The starting design was a helical minibinder of 76 residues, set against a cell wall assembly protein from Bacteroidota with its second and fourth helices forming the contact face. Nothing was measured in the laboratory: every structure and every change in binding described here was computed.

Target sequence, possibly a single domain of the protein: MKKILKKISETAIKQAEFTFTNGQIESAWLGNLPASSDEIKRLEERLDIVLPKDYKLFLSITNGFSTPNENIEPSFEPTDSVGFLKDIDPHLIEIWISNDELLDVAIKLARSIVVGGRNEEQYFLLVPPLSENGDWEYWKFASWIPGADPYEGMENYFINALDFLKSA

Starting binder sequence: MKINEEELEELIEEIDEVFEEAEKMDKNKGHLKRKNKLDELFADVELTDEQAEKLRKSPKNPEAQQMIATFLYSRR

Here is the predicted structure of the unmutated complex.
């Protein structure tokens, strides 16, 4: 995962299509310092949930990440800014509940955790499984995406973001 | 800017067109095309409540309906 995030950072800075801080340019890094094990543990306690291993790996590499191309890609939150969608944007959930044909999406939104895009036009959501042995879902979600845009995990998302960055 | 019934029907048609075009594209290019088109179409548009309701119900695809409802909410 760390190599992909470094490659995203280096590629975006070299293209010079986006605005970066002097610190980001000098370090060739769009992330932050790693989250401590205590910060990750406190996040899990605050949410009362055990988070998936690859998301916790991401946090152990960087406590947030400024994903390039802010128009369509969510930036990732530090641990202190992570929260349930139902607390952050409850009206979005109401919109999706109002359509019986999309109740599956609405139910998942109502359970989802915002890990990116909190003050942006697009969210990155973690959807917890219904059972402890079930699979977590990873969604990019925006008002210009019909439904959800699912990913297999954090690394899968960042590989996709790197590939799109190189094709632009 | 307030729009008339004919202009509203044109918005509905353009939304349907961009949705159809984006489905034929690479996923990420499709996302970008939808975003850019919706931003363009609604940049200077003022809708009545009746016009907004008609827009929300106009797409035949349920996911497109909820996408439009979400987009109109995010502008308020």

Helix 2 of the binder lay along target Trp144 and placed lysines near the target's acidic Asp149 and Glu121. Helix 4 ran between a helical patch of the target, including Leu92, Ile95 and Trp96, and the target loop from Ser143 to Gly147. In each round, a variant was compared with its parent, the best design up to that point. All mutations were in the binder.

Round 1 tested K35S/Q66W. Binder Lys35 had touched target Asn71 and Trp144 and formed a salt bridge with Glu121, while binder Gln66 had hydrogen-bonded to target Asn99 and the Ile95 backbone. With both mutations, the predicted association deteriorated sharply. No reliable bound arrangement emerged, so contacts could not explain the loss or assign it to either mutation.

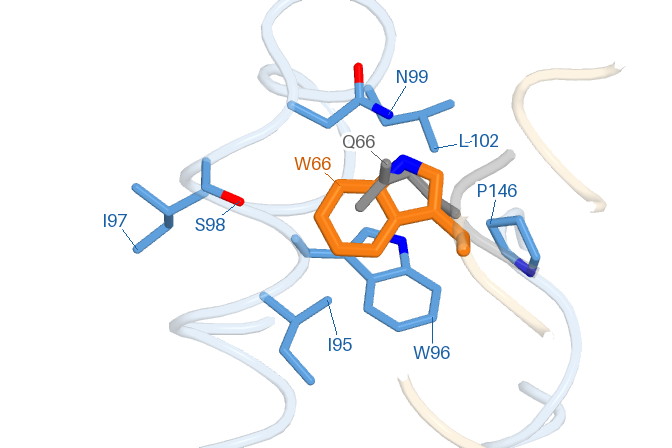
Binder mutation Q66W near target Ile95, Trp96, Asn99 and Leu102, with the old side chain in gray, the new one in orange and target residues in blue. In every panel, a dashed line is a polar contact in that particular model; the text counts only contacts that most of the models share.

Round 2 made K27I, replacing a lysine that formed a salt bridge with target Asp149. Of the two designs, the parent was predicted to be the better binder. The isoleucine only grazed Asp149, and the likely cost was the missing charge pair, since a hydrocarbon offers little to a carboxylate.

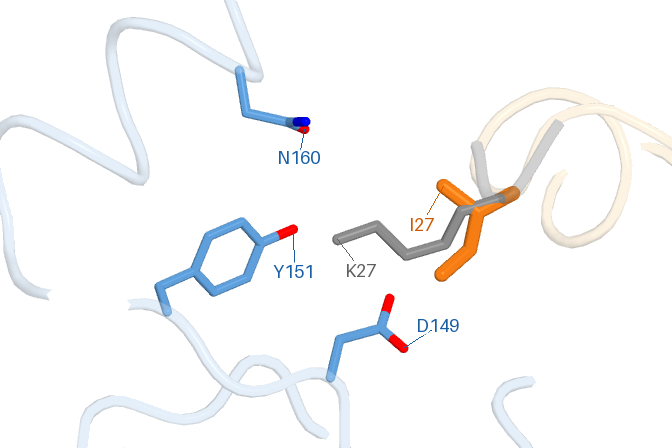
K27I beside target Asp149, Tyr151 and Asn160.

Round 3 combined H31M/M67Q. Binder His31 had rested on target Trp144, Ile145 and Asp149, and binder Met67 on the target loop from Ser143 to Pro146. With the pair installed, the design was expected to be an inferior binder. Met31 kept the histidine's partners and added target Lys140. Gln67 hydrogen-bonded to the target Ile145 backbone but lost Trp144. A polar amide may have suited this largely nonpolar site poorly, although the round did not separate the mutations.

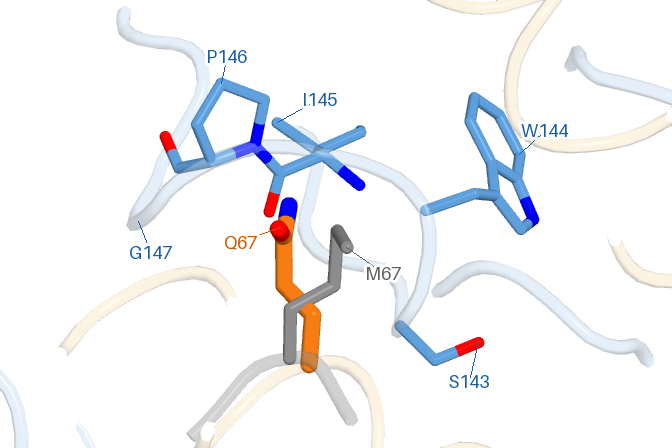
M67Q against the target loop from Ser143 to Gly147.

Round 4 tried E63Y/M67L. Binder Glu63 had touched target Pro146 and Gly147, on the same loop that Met67 covered. When binding was computed, the pair neither helped nor hurt appreciably, and the parent was retained. Both new side chains kept the loop contacts and reached target Trp96. Tyr63 also met target Leu102, which binder Pro62 no longer touched. Leucine appeared to be a workable nonpolar substitute for methionine, unless the two mutations offset each other.

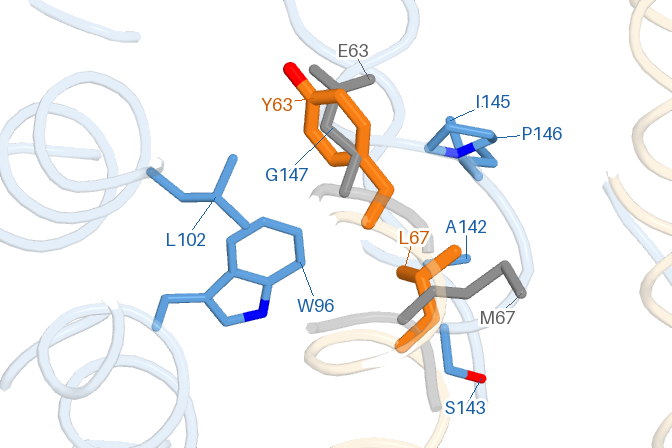
E63Y/M67L among target Trp96, Leu102, Ser143 and Pro146.

Round 5 introduced P62H where the proline lay against target Leu102. For predicted binding, the mutation was inconsequential. The histidine kept that contact and added target Glu101, while binder Tyr73 lost its hydrogen bond to target Asp89. Small gains and losses may have cancelled.

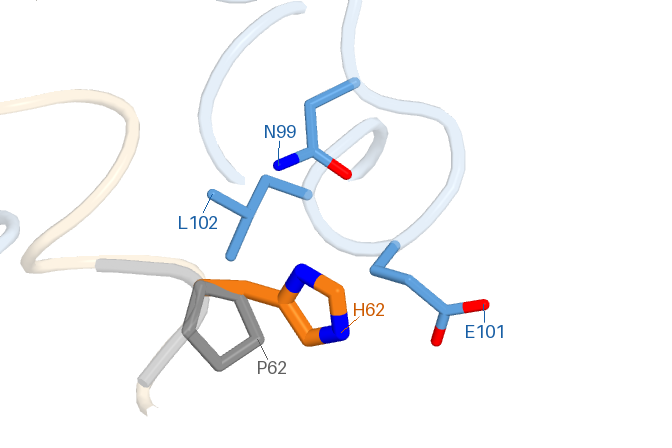
P62H near target Asn99, Glu101 and Leu102.

Round 6 replaced the same proline, still resting on target Leu102, through P62M. The modelled association seemed to hold, and the parent stayed in place. Like histidine, methionine touched target Glu101 and Leu102, suggesting that extra contact with this loop was worth little.

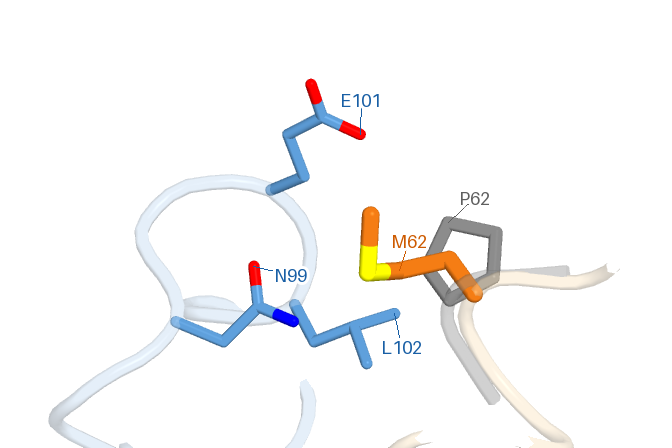
P62M near target Asn99, Glu101 and Leu102.

Round 7 made H31R/M67A, changing two residues that both lay against target Trp144 and Ile145. Of parent and variant, the parent was by far the better predicted binder. The variant could not be placed on the target with confidence. Alanine may have left a gap over the loop, or arginine may have fitted badly, but no dependable contacts were available to decide.

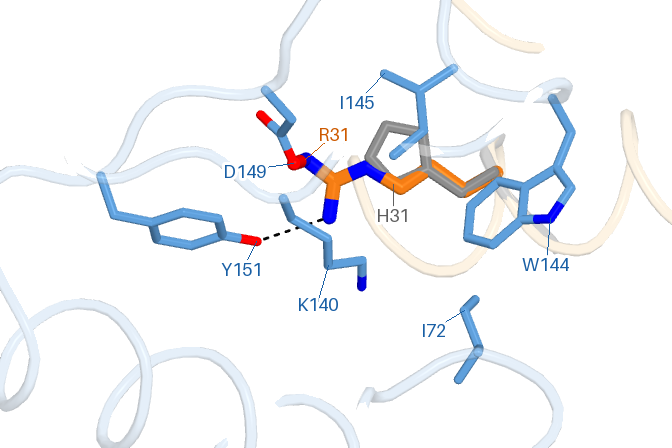
H31R among target Lys140, Trp144, Ile145 and Asp149.

Round 8 tested A64H, at a helix 4 alanine with no persistent target contact. With histidine installed, the design was predicted to be a superior binder, and it became the parent. His64 only brushed target Pro146, and binder Phe71 lost its contact with target Ser143, so the contacts did not account for the gain.

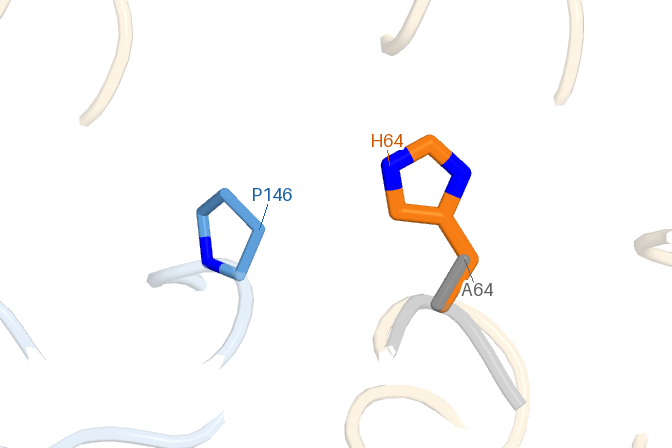
A64H beside target Pro146.

Round 9 added R56K/E63K. Binder Arg56, in helix 3, had no lasting contact with the target, whereas Glu63 lay on target Pro146 and Gly147. The pair helped computed binding and was carried forward. Lys56 remained uninvolved, Lys63 kept the loop contacts and added target Leu102, and binder Phe71 regained target Ser143. Reversing the charge at position 63 may have suited this acidic target, but no new salt bridge appeared and neither mutation was tested alone.

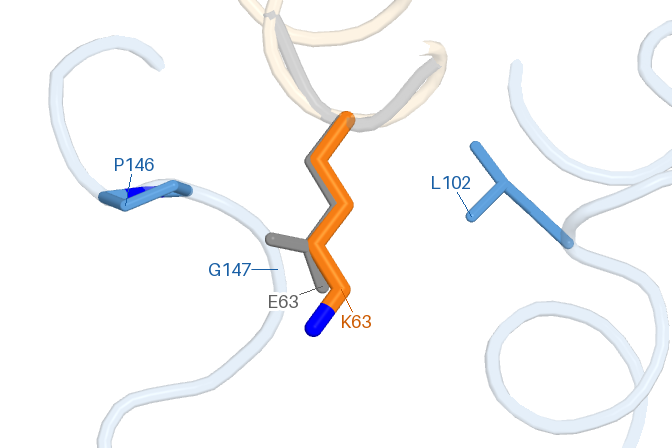
E63K with target Leu102, Pro146 and Gly147.

Round 10 examined N28L/T70F. Binder Asn28 had hydrogen-bonded to target Asn160 and touched Phe164, while binder Thr70 had hydrogen-bonded to target Trp96 and touched Leu92 and Ser143. For predicted binding, the combination was harmful. Leu28 retained target Phe164 and Phe70 reached target Phe141 and Ala142, but both hydrogen bonds disappeared, as did the salt bridge from binder Lys35 to target Glu121. The added nonpolar contact apparently failed to repay these polar losses.

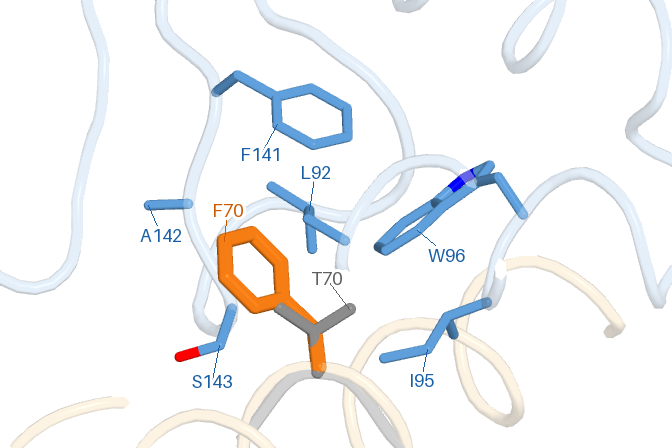
T70F among target Leu92, Trp96, Phe141, Ala142 and Ser143.

Round 11 made K27A, shortening the lysine paired with target Asp149. With this mutation, the modelled association seemed to deteriorate. Alanine made no stable contact with the target. Both a small and a bulky nonpolar residue had now fallen short here, which pointed to the lysine's charge as the useful feature.

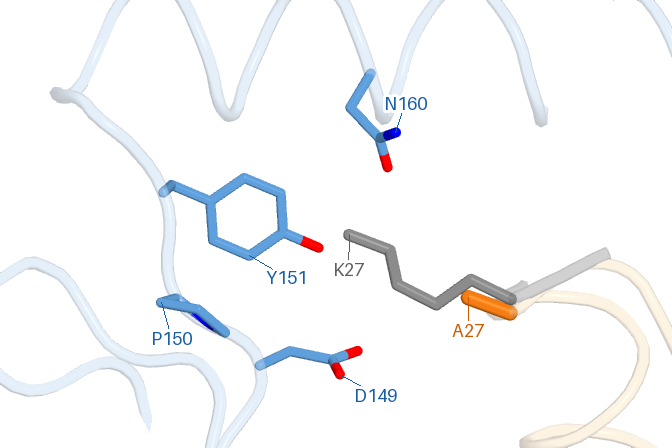
K27A near target Asp149, Pro150, Tyr151 and Asn160.

Round 12 tested K27L/R34W. Binder Lys27 had paired with target Asp149, and binder Arg34 had lain on target Trp144 and Pro146 while hydrogen-bonding to the Trp144 backbone. Of the two designs, the parent was predicted to bind much better. Leu27 touched target Asp149 without a salt bridge, Trp34 scarcely reached target Trp144, and binder Asn28 lost its bond to target Asn160. Removing several polar anchors together probably explained the size of the drop.

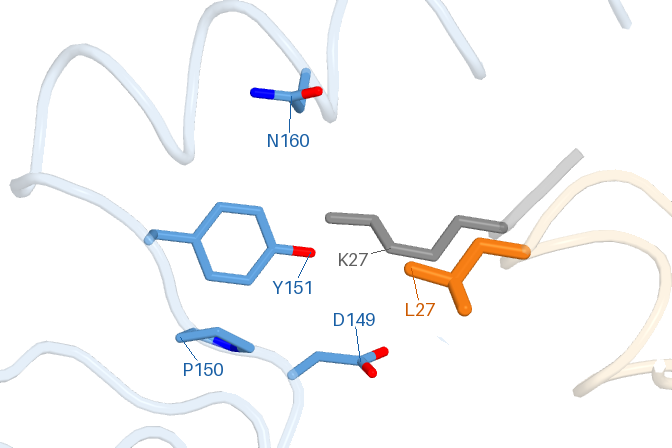
K27L near target Asp149, Pro150, Tyr151 and Asn160.

Round 13 combined N28M/K63W. Binder Asn28 had engaged target Asn160 and Phe164, and binder Lys63 had touched target Leu102, Pro146 and Gly147. With both installed, the design was expected to prove an inferior binder. Met28 gained target Ile72 but lacked the hydrogen bond to Asn160, while Trp63 gained target Trp96 and Val105 but left Pro146. The lost bond, the lost positive charge or both could have been responsible.

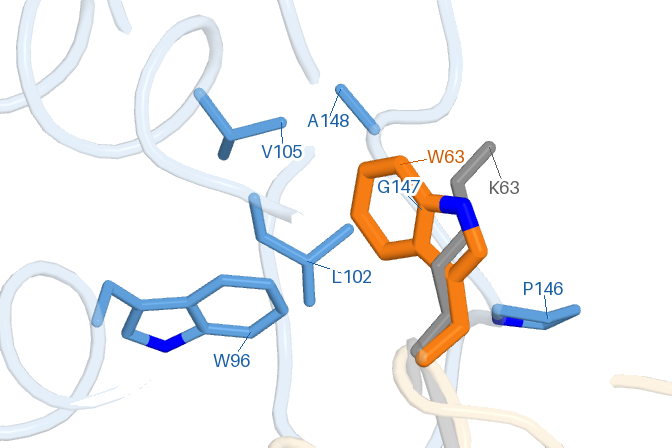
K63W among target Trp96, Leu102, Val105, Pro146 and Gly147.

Round 14 introduced S74K, at a serine that made only glancing contact with target Ser143. The mutation helped computed binding, and the variant became the parent. Lys74 formed a salt bridge with target Asp89 and a hydrogen bond with target Tyr123. Elsewhere, binder Arg75 replaced Lys35 as the salt-bridge partner of target Glu121, and binder Asp39 no longer sat close to that like charge. Binder Lys27 gained a hydrogen bond to target Tyr151, although binder His31 lost one to target Asp149. The longer, cationic side chain probably improved charge matching by reaching partners that serine could not.

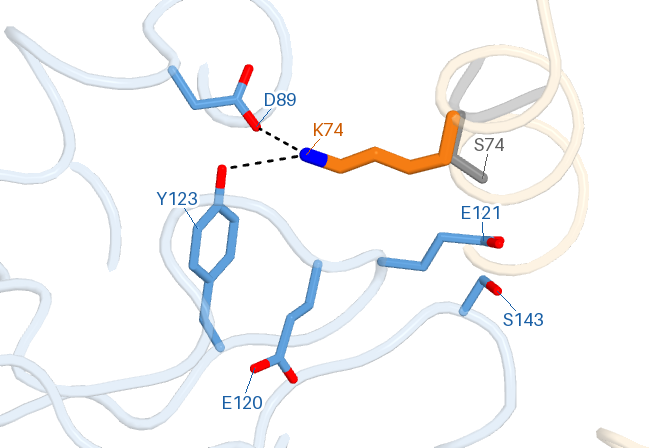
S74K among target Asp89, Glu120, Glu121, Tyr123 and Ser143.

Round 15 made Q66L. In this parent, the glutamine lay against target Ile95, Trp96, Asn99 and Leu102, with hydrogen bonds to Ser98, Asn99 and the Ile95 backbone. For predicted binding, the mutation made little difference, and it was not adopted. Leucine preserved that packing without the hydrogen bonds, suggesting that fit mattered more than polarity here.

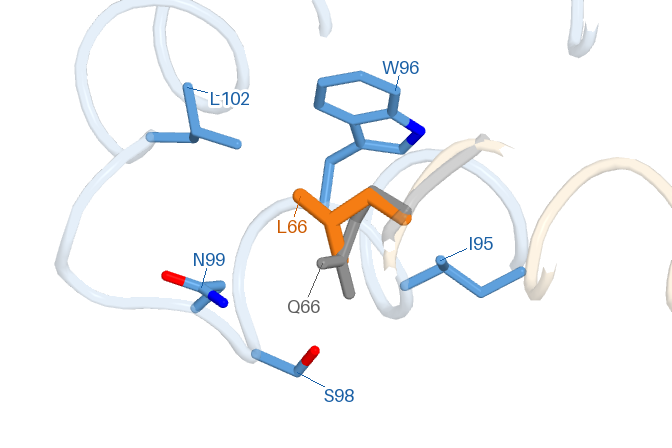
Q66L against target Ile95, Trp96, Ser98, Asn99 and Leu102.

Round 16 tried L38Y, at a leucine that now only skimmed target Ser143. With tyrosine, the computed association seemed to hold, and the parent was kept. Tyr38 lay against target Ser143 and Trp144 and hydrogen-bonded to the Ser143 backbone. Binder Phe71 lost contact with that same serine, so one interaction may simply have replaced another.

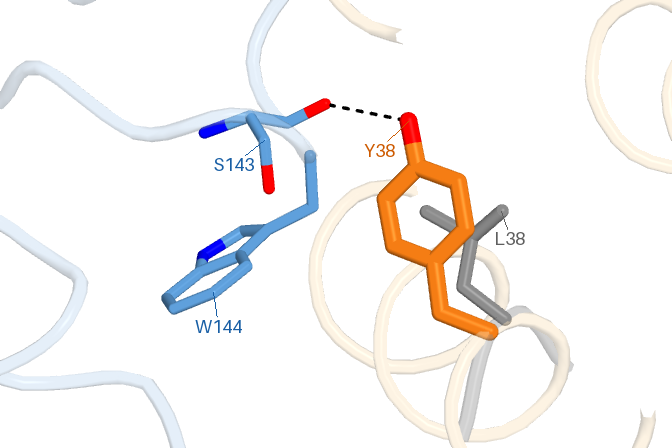
L38Y beside target Ser143 and Trp144.

Round 17 tested K35T. The lysine had hydrogen-bonded to target Asn71 and stretched across Ile72 and Trp144. With threonine installed, the design was predicted to be a far inferior binder. Thr35 retained only target Trp144, binder Asp39 again sat near target Glu121, and binder Lys27 lost its bond to target Tyr151. The lysine's reach and its charge near these acids probably both mattered, which could also explain the result with serine in round 1.

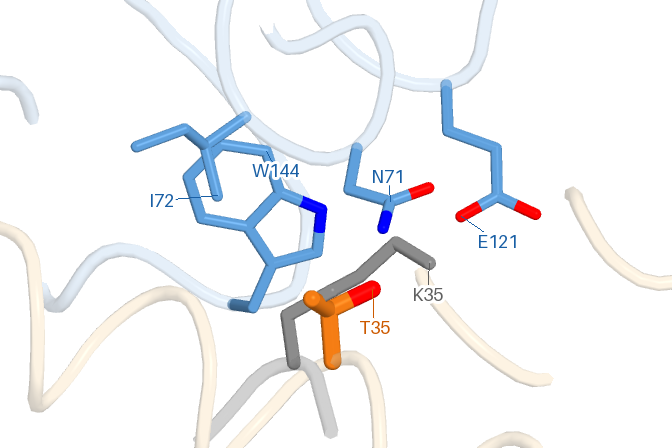
K35T among target Asn71, Ile72, Glu121 and Trp144.

Round 18 made H31M alone, replacing a histidine that touched target Ile145 and Asp149. Neither parent nor variant was clearly the better predicted binder, so the parent stood. Methionine kept both contacts and added target Lys140 and Trp144. This tolerance suggested that M67Q had caused the loss in round 3, although the parent had changed since then.

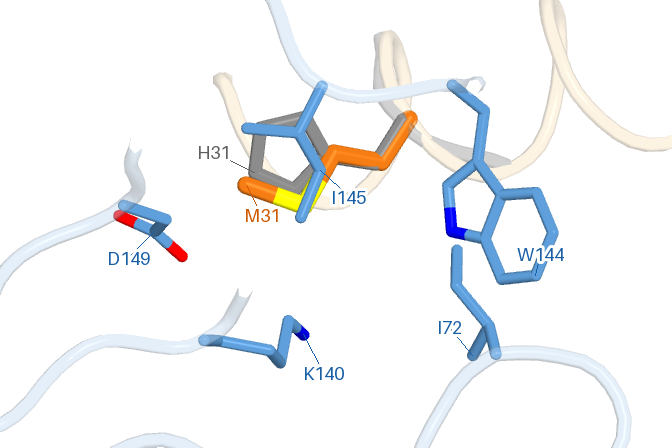
H31M among target Ile72, Lys140, Trp144, Ile145 and Asp149.

The best design overall was that of round 14, carrying R56K/E63K/A64H/S74K. It was predicted to bind far better than the starting design, and its interface was modelled with confidence.

Final binder sequence: MKINEEELEELIEEIDEVFEEAEKMDKNKGHLKRKNKLDELFADVELTDEQAEKLKKSPKNPKHQQMIATFLYKRR

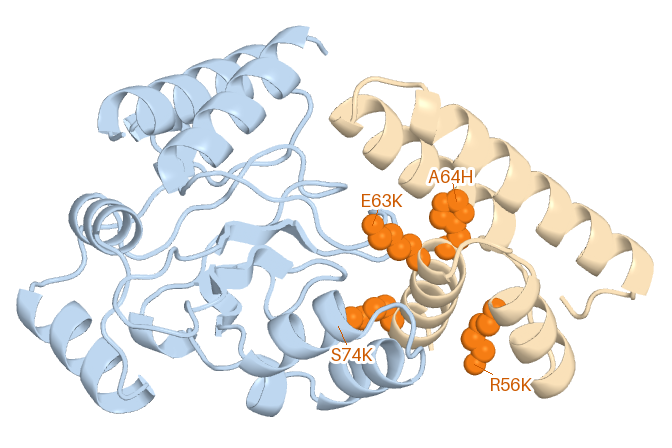
The whole final complex, with the target in pale blue, the binder in pale orange and the side chains that differ from the start as orange spheres.

Against this target, the predictions favored long, positively charged side chains around a snugly packed center. The clearest cases were binder Lys27 facing target Asp149, binder Lys35 spanning target Asn71, Ile72 and Trp144, and binder Lys74 reaching target Asp89 and Tyr123. Binder His64 was favored for reasons the contacts left unclear, and Lys63 was supported only in combination with Lys56. On the weaker evidence of paired mutations, the predictions also favored a sizeable nonpolar residue at binder position 67, over the target's Ser143 to Pro146 loop, and the hydrogen bonds from binder Asn28, Arg34 and Thr70 to target Asn160, the Trp144 backbone and Trp96, respectively.

Binder positions 31, 38, 62 and 66 each accepted at least one substitute without predicted gain, although Arg31 and Trp66 each belonged to a pair that fared very badly. The main changes to avoid were shortening the anchoring lysines and trading charged or hydrogen-bonding anchors for hydrophobic bulk, since touching more of the target did not by itself improve predicted binding.